# Side-chain replacements in an antibody Fv against Vairimorpha ubiquitin

Target, ubiquitin from Vairimorpha: MNIKIKTLLGKDLDIEIDSGATVLDLKRSIELKEGIAVEQQKLVYNGRLLDNNADLLKNQNLQNRSVVHMVIALRGG

Starting Fv, heavy and light chains: VH: EVQLVESGGGLIQPGGSLRLSCAASGFTFTDHIDSWVRQAPGKGLEWVSVIRPNGKTYYADSVKGRFTISRDNSKNTLYLQMSSLRAEDTAVYYCARANDSGEYYWGQGTMVTVSS VL: DIQMTQSPFTLSASVGDRVTITCRASQSVEYYLNWYQQKPGKAPKLLIYAAILLQSGVPSRFSGSESGTDFTLTISSLQPEDFATYYCQQMDSGVQTFGQGTKVEIK

The site spans the target's L8–L9 loop, a strand surface bearing V44, H69 and V71, and the tail around I72 and L74. The heavy chain meets the loop and tail, while the light chain covers the strands. Residues are numbered sequentially along each chain, not by an antibody scheme.

Every structure and outcome here comes from computation, and none has been checked by experiment. Each mutant is made from the best design so far and compared with it.

## 1. Heavy G102K

Heavy G102K is predicted to weaken binding greatly. This CDR-H3 glycine only grazes the target's L8 and V71, and with lysine the complex cannot be modelled reliably. A long, charged side chain probably finds no room against these hydrophobic residues.

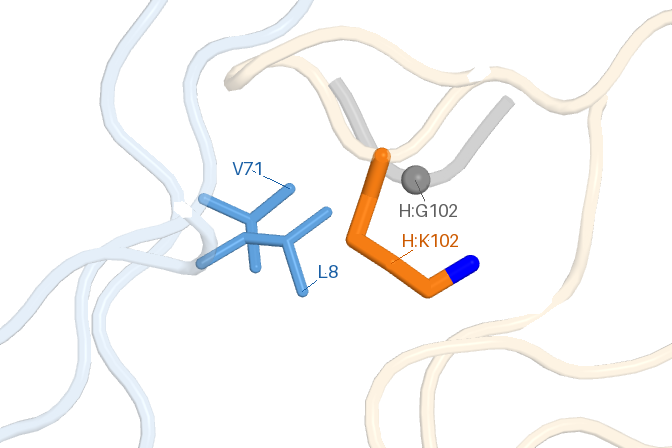
Heavy G102K beside target L8 and V71, with the old side chain in gray, the new one in orange and target residues in blue. Each close-up shows one of several predicted models, with close polar atoms joined by dashes; a bond that most other predictions lack is treated as absent in the text.

## 2. Light Y49Q

With light Y49Q, computed binding goes down. The framework tyrosine lies against the target's L8 and V71, whereas glutamine reaches only L8. Heavy S101 also loses its hydrogen bond to the target's I72 backbone. The broad ring seems to cover this patch better than a slim amide.

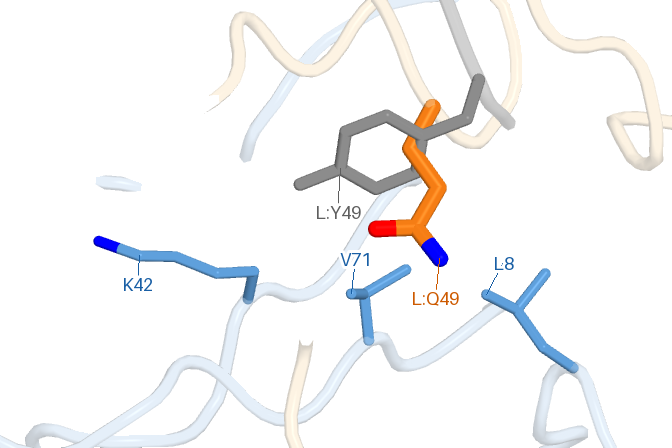
Light Y49Q with target L8, K42 and V71.

## 3. Heavy I33F

Computed binding drops sharply with heavy I33F. The CDR-H1 isoleucine rests against the target's L9, but the phenylalanine mutant has no dependable bound structure. Both residues are hydrophobic, so the bulk and rigidity of the ring are the likely problem.

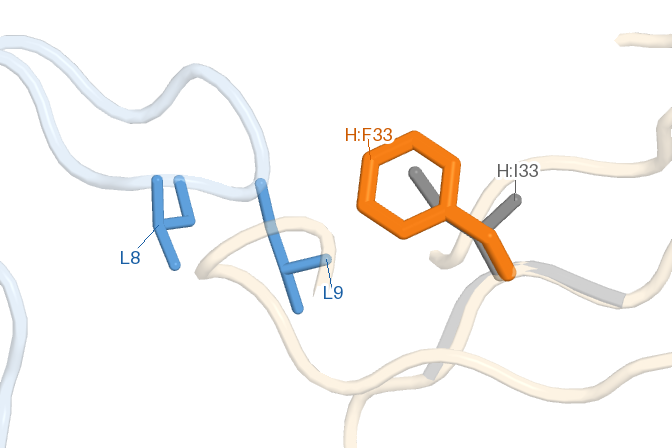
Heavy I33F laid onto the earlier design's pose, with target L8 and L9.

## 4. Heavy I33V

Heavy I33V leaves predicted binding about the same. Valine is one carbon smaller and still meets the target's L9, suggesting that the extra carbon adds little. The best design so far keeps isoleucine.

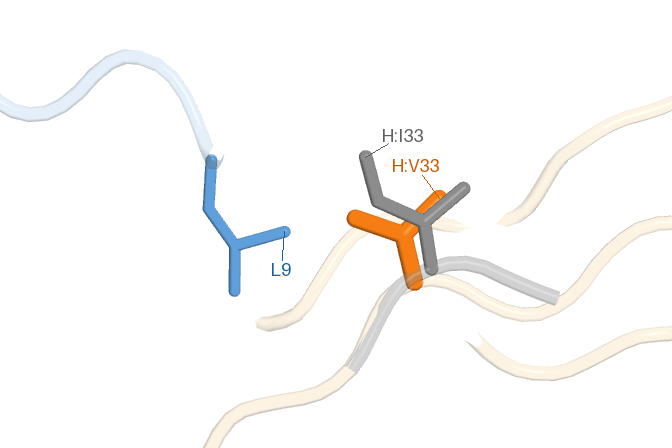
Heavy I33V next to target L9.

## 5. Heavy I33H

Heavy I33H is predicted to weaken binding severely. The isoleucine's contact with the target's L9 gives way to an uncertain docking. Histidine is more polar than phenylalanine yet fares similarly, which points to ring shape as their shared difficulty.

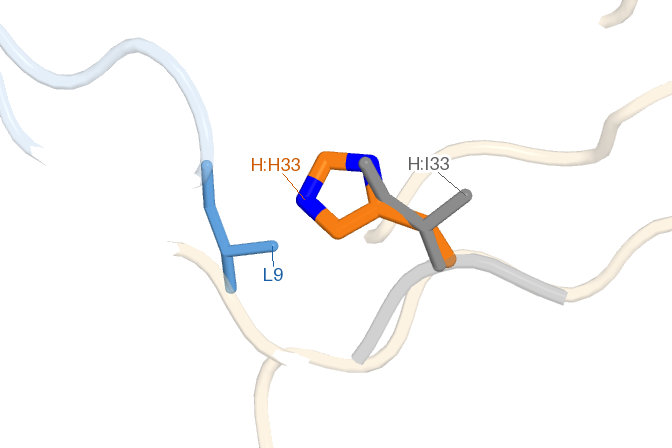
Heavy I33H laid onto the earlier design's pose, with target L9.

## 6. Light A50Y

Light A50Y lowers computed binding. The CDR-L2 alanine just brushes the target's L8 and V71, while tyrosine presses against both and adds H69. However, neighboring light Y49 loses its hold on L8. The new ring may crowd an existing contact, so touching more of the target need not help.

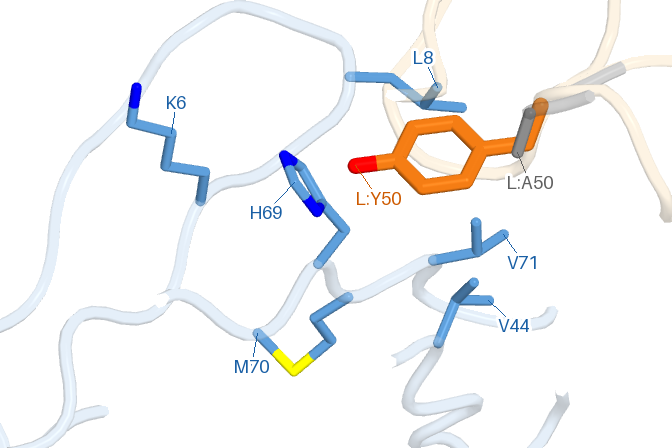
Light A50Y among target K6, L8, V44, H69, M70 and V71.

## 7. Heavy D100N

With heavy D100N, computed binding falls steeply. This CDR-H3 aspartate hydrogen-bonds to the target's T7 and to the backbone of L8 and L9. It also lies against L9 and I72, and its own backbone pairs with that of I72.

Asparagine yields no trustworthy complex despite its similar size. A carboxylate accepts hydrogen bonds on both oxygens, which suits a loop's backbone NH groups. Losing the charge and turning an acceptor into a donor probably spoils that arrangement.

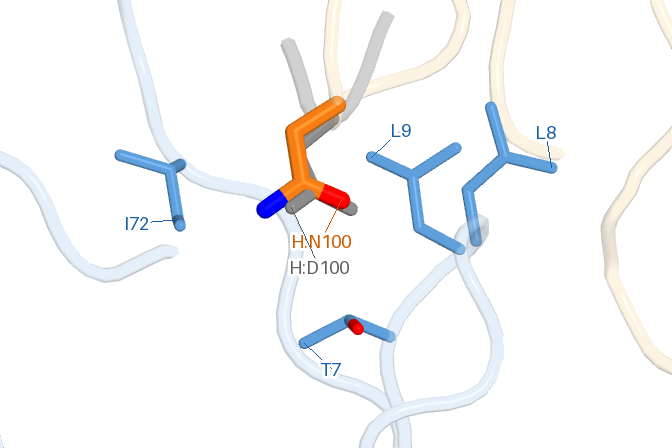
Heavy D100N with target T7, L8, L9 and I72.

## 8. Heavy S101T

Heavy S101T is predicted to weaken binding substantially. The CDR-H3 serine hydrogen-bonds to the target's I72 backbone and touches L74, but the threonine mutant cannot be placed with confidence. The hydroxyl remains, so the added methyl branch may clash or strain the loop beside heavy D100.

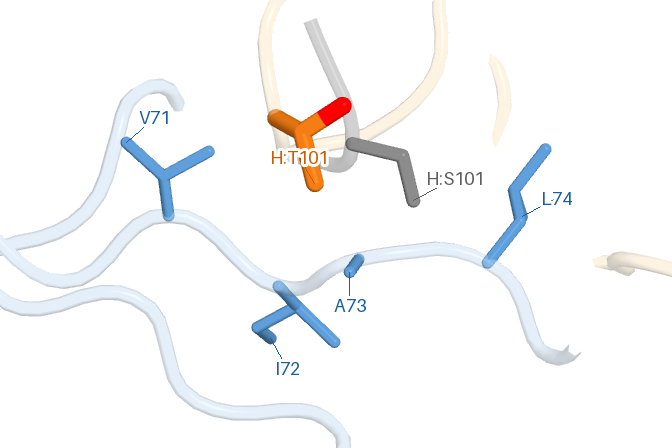
Heavy S101T alongside target V71, I72, A73 and L74.

## 9. Heavy R52S

Predicted binding is far weaker with heavy R52S. The CDR-H2 arginine donates a hydrogen bond to the backbone of the target's L9, and with serine no reliable binding mode emerges. Serine is presumably too short to reach the loop.

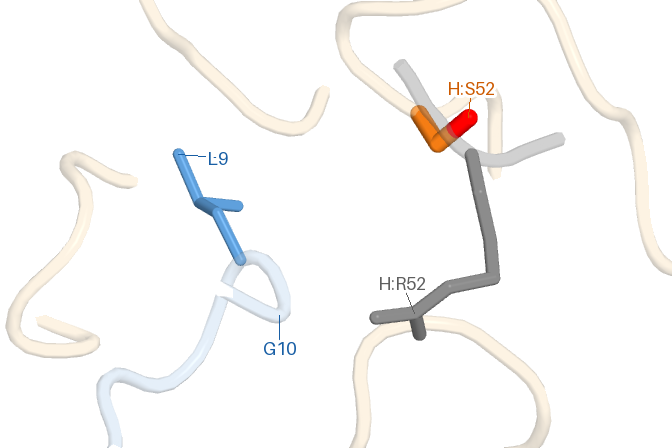
Heavy R52S near target L9 and G10.

## 10. Heavy G102A

Heavy G102A is predicted to strengthen binding. Like glycine, alanine only skims the target's L8 and V71. Elsewhere, heavy D100 now nestles against target T7, while light E30 loses its hydrogen bond to target H69. A methyl group may steady CDR-H3 in a space too tight for lysine. This mutant becomes the best design so far.

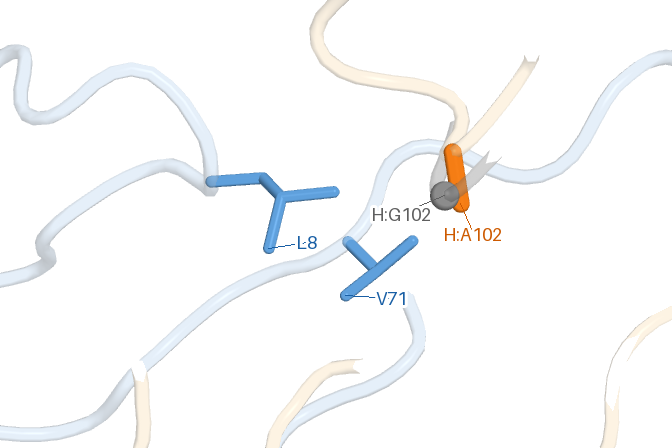
Heavy G102A beside target L8 and V71.

## 11. Heavy D100P

Computed binding goes down heavily with heavy D100P. The aspartate ties together the target's T7–L9 segment and I72 backbone, and with proline the docking becomes unreliable. Proline has neither a carboxylate nor a backbone NH, and it restricts the loop's shape. As with asparagine, disruption of the hydrogen-bond network is the likely cause.

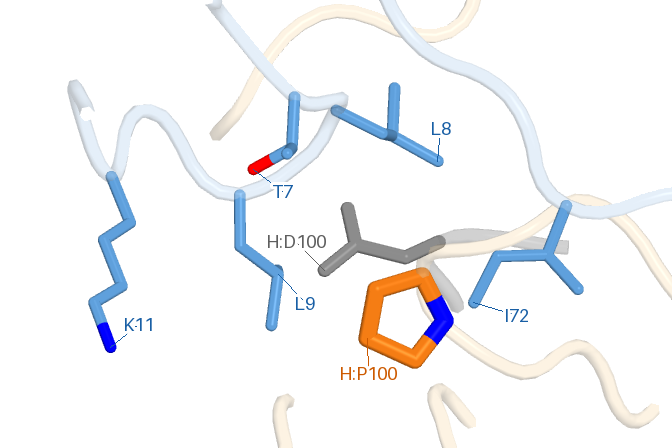
Heavy D100P with target T7, L8, L9, K11 and I72.

## 12. Heavy I33E

With heavy I33E, computed binding goes up. Glutamate lies against the target's L9 as isoleucine does, and no new polar contact with the target appears, so the contacts do not explain the gain. Its flexible stem may fit where the rings could not. The replacement is carried forward with heavy G102A.

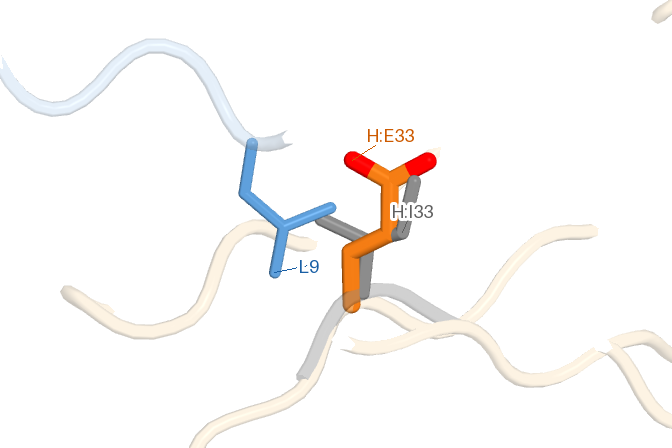
Heavy I33E next to target L9.

## 13. Heavy N99H

Heavy N99H is predicted to weaken binding drastically. The CDR-H3 asparagine has only glancing contact with the target's L8 and L9, yet histidine leaves the bound structure in doubt. The larger ring may distort the loop just ahead of heavy D100.

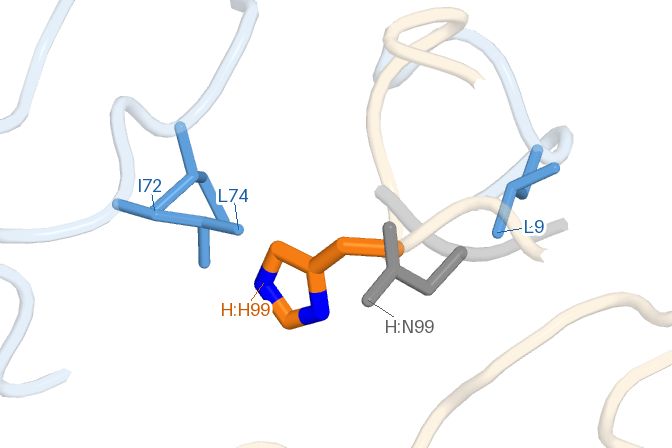
Heavy N99H with target L9, I72 and L74.

## 14. Heavy A98N

Heavy A98N raises computed binding. Both alanine and asparagine sit at the very edge of contact with the target's L9, so the interface shows no clear reason. The amide might support the base of CDR-H3 from within the antibody. It joins heavy G102A and I33E in the best design so far.

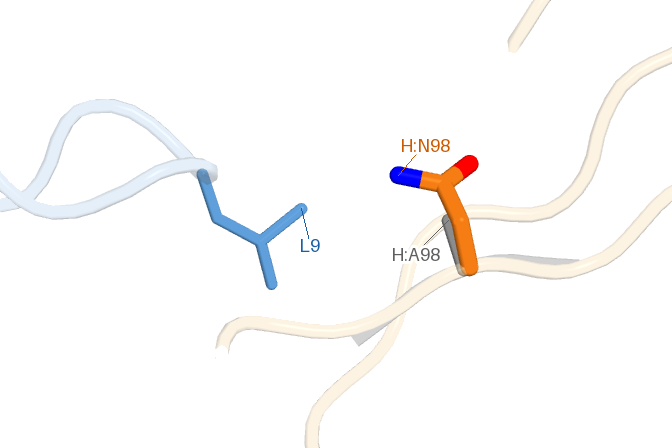
Heavy A98N near target L9.

## 15. Light Y49E

Light Y49E is predicted to weaken binding markedly. In the best design so far, the tyrosine hydrogen-bonds to the target's K42 and leans on V71. Glutamate hardly reaches V71 and forms no salt bridge with K42.

Light L53 gains contact with target K42 and L49, and light E30 regains its hydrogen bond to target H69, but these do not compensate. As with glutamine, the missing ring seems to matter.

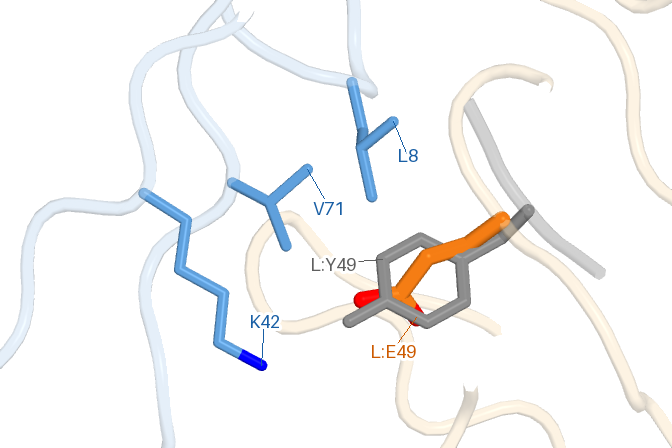
Light Y49E with target L8, K42 and V71.

## 16. Heavy S101E

Computed binding is essentially unchanged by heavy S101E. Glutamate gives up serine's hydrogen bond to the target's I72 backbone and instead lies along I72 and L74, perhaps an even trade. Its tolerance suggests that threonine's difficulty is branching near the backbone rather than size. Serine stays.

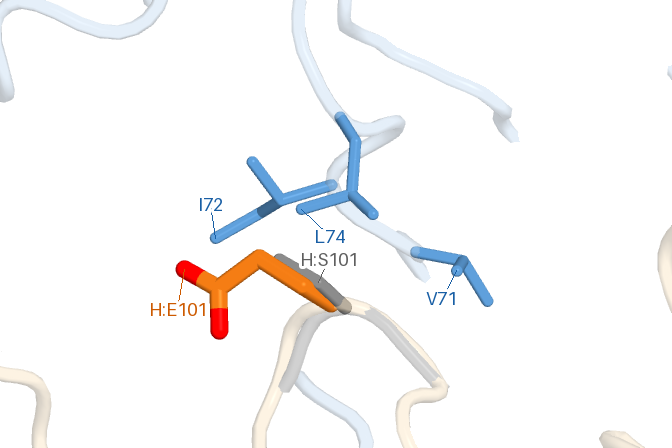
Heavy S101E alongside target V71, I72 and L74.

## 17. Light A50S

Light A50S makes little difference to predicted binding. Serine, like alanine, only grazes the target's L8 and V71. Set beside the tyrosine mutant, this suggests that small size matters more here than polarity. Alanine is retained.

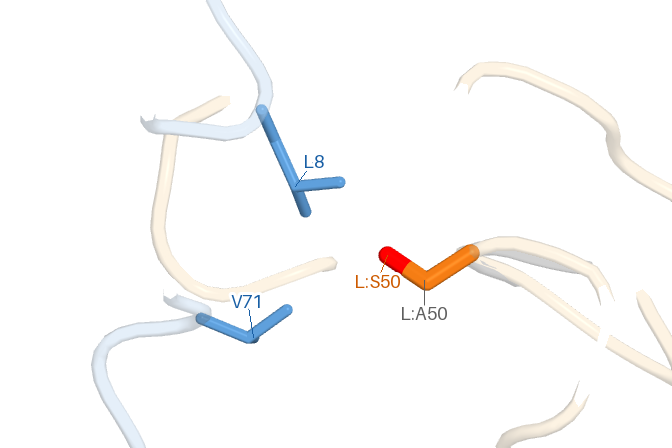
Light A50S beside target L8 and V71.

## 18. Heavy E103R

With heavy E103R, computed binding goes down. Both side chains at this CDR-H3 position rest against the target's L74, so the contacts do not account for the loss. The reversed charge may be unfavorable near the target's basic residues. Glutamate stays.

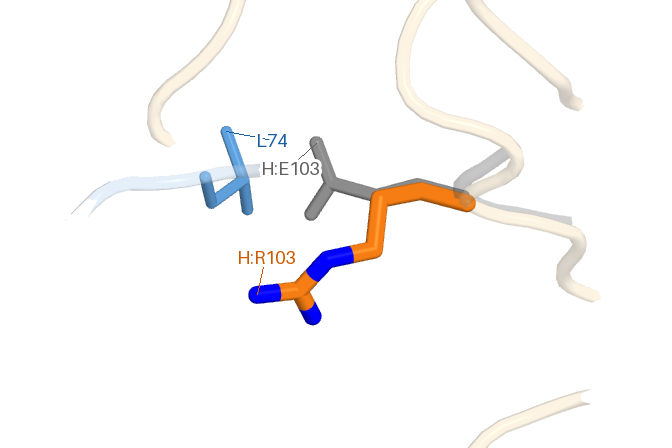
Heavy E103R next to target L74.

## The resulting design

The best design overall carries heavy I33E/A98N/G102A and the original light chain. It is predicted to bind much more strongly than the starting Fv, and its interface is modelled with confidence. Heavy D31 and D100 now form salt bridges with the target's K11, though these cannot be credited to any one replacement.

Final Fv: VH: EVQLVESGGGLIQPGGSLRLSCAASGFTFTDHEDSWVRQAPGKGLEWVSVIRPNGKTYYADSVKGRFTISRDNSKNTLYLQMSSLRAEDTAVYYCARNNDSAEYYWGQGTMVTVSS VL: DIQMTQSPFTLSASVGDRVTITCRASQSVEYYLNWYQQKPGKAPKLLIYAAILLQSGVPSRFSGSESGTDFTLTISSLQPEDFATYYCQQMDSGVQTFGQGTKVEIK

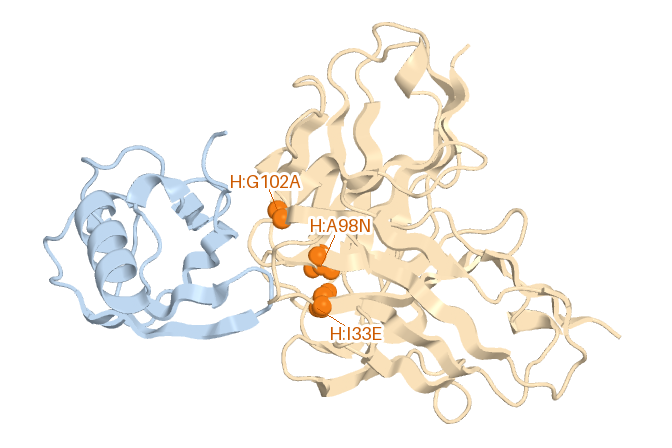
The whole final complex, with the target in pale blue, the binder in pale orange and side chains that differ from the start as orange spheres.

## What this target wants from a binder

The predictions favor a precise polar grip on the target's T7–L9 segment. Heavy D100 supplies a carboxylate there and pairs its backbone with target I72, while heavy R52 provides a long hydrogen-bond donor for the L9 backbone. Asparagine or proline at heavy 100 and serine at heavy 52 are strongly disfavored.

Over the strands, the models favor tyrosine at light 49, covering target V71 and reaching K42, rather than glutamine or glutamate. Light Y31, Y32, I52 and L53 cover the surface around target L8, V44, H69 and V71, and light E30 pairs with target K6, although these positions were not varied.

Around this core, fit appears to count for more than added contact. The predictions favor alanine at heavy 102, asparagine at heavy 98 and 99, and alanine or serine at light 50. Heavy 33 does best with glutamate and tolerates isoleucine or valine. Along the target's tail, heavy 101 accepts serine or glutamate, and heavy 103 prefers glutamate to arginine. The computed results argue against rings at heavy 33, heavy 99 and light 50, threonine at heavy 101, and lysine at heavy 102.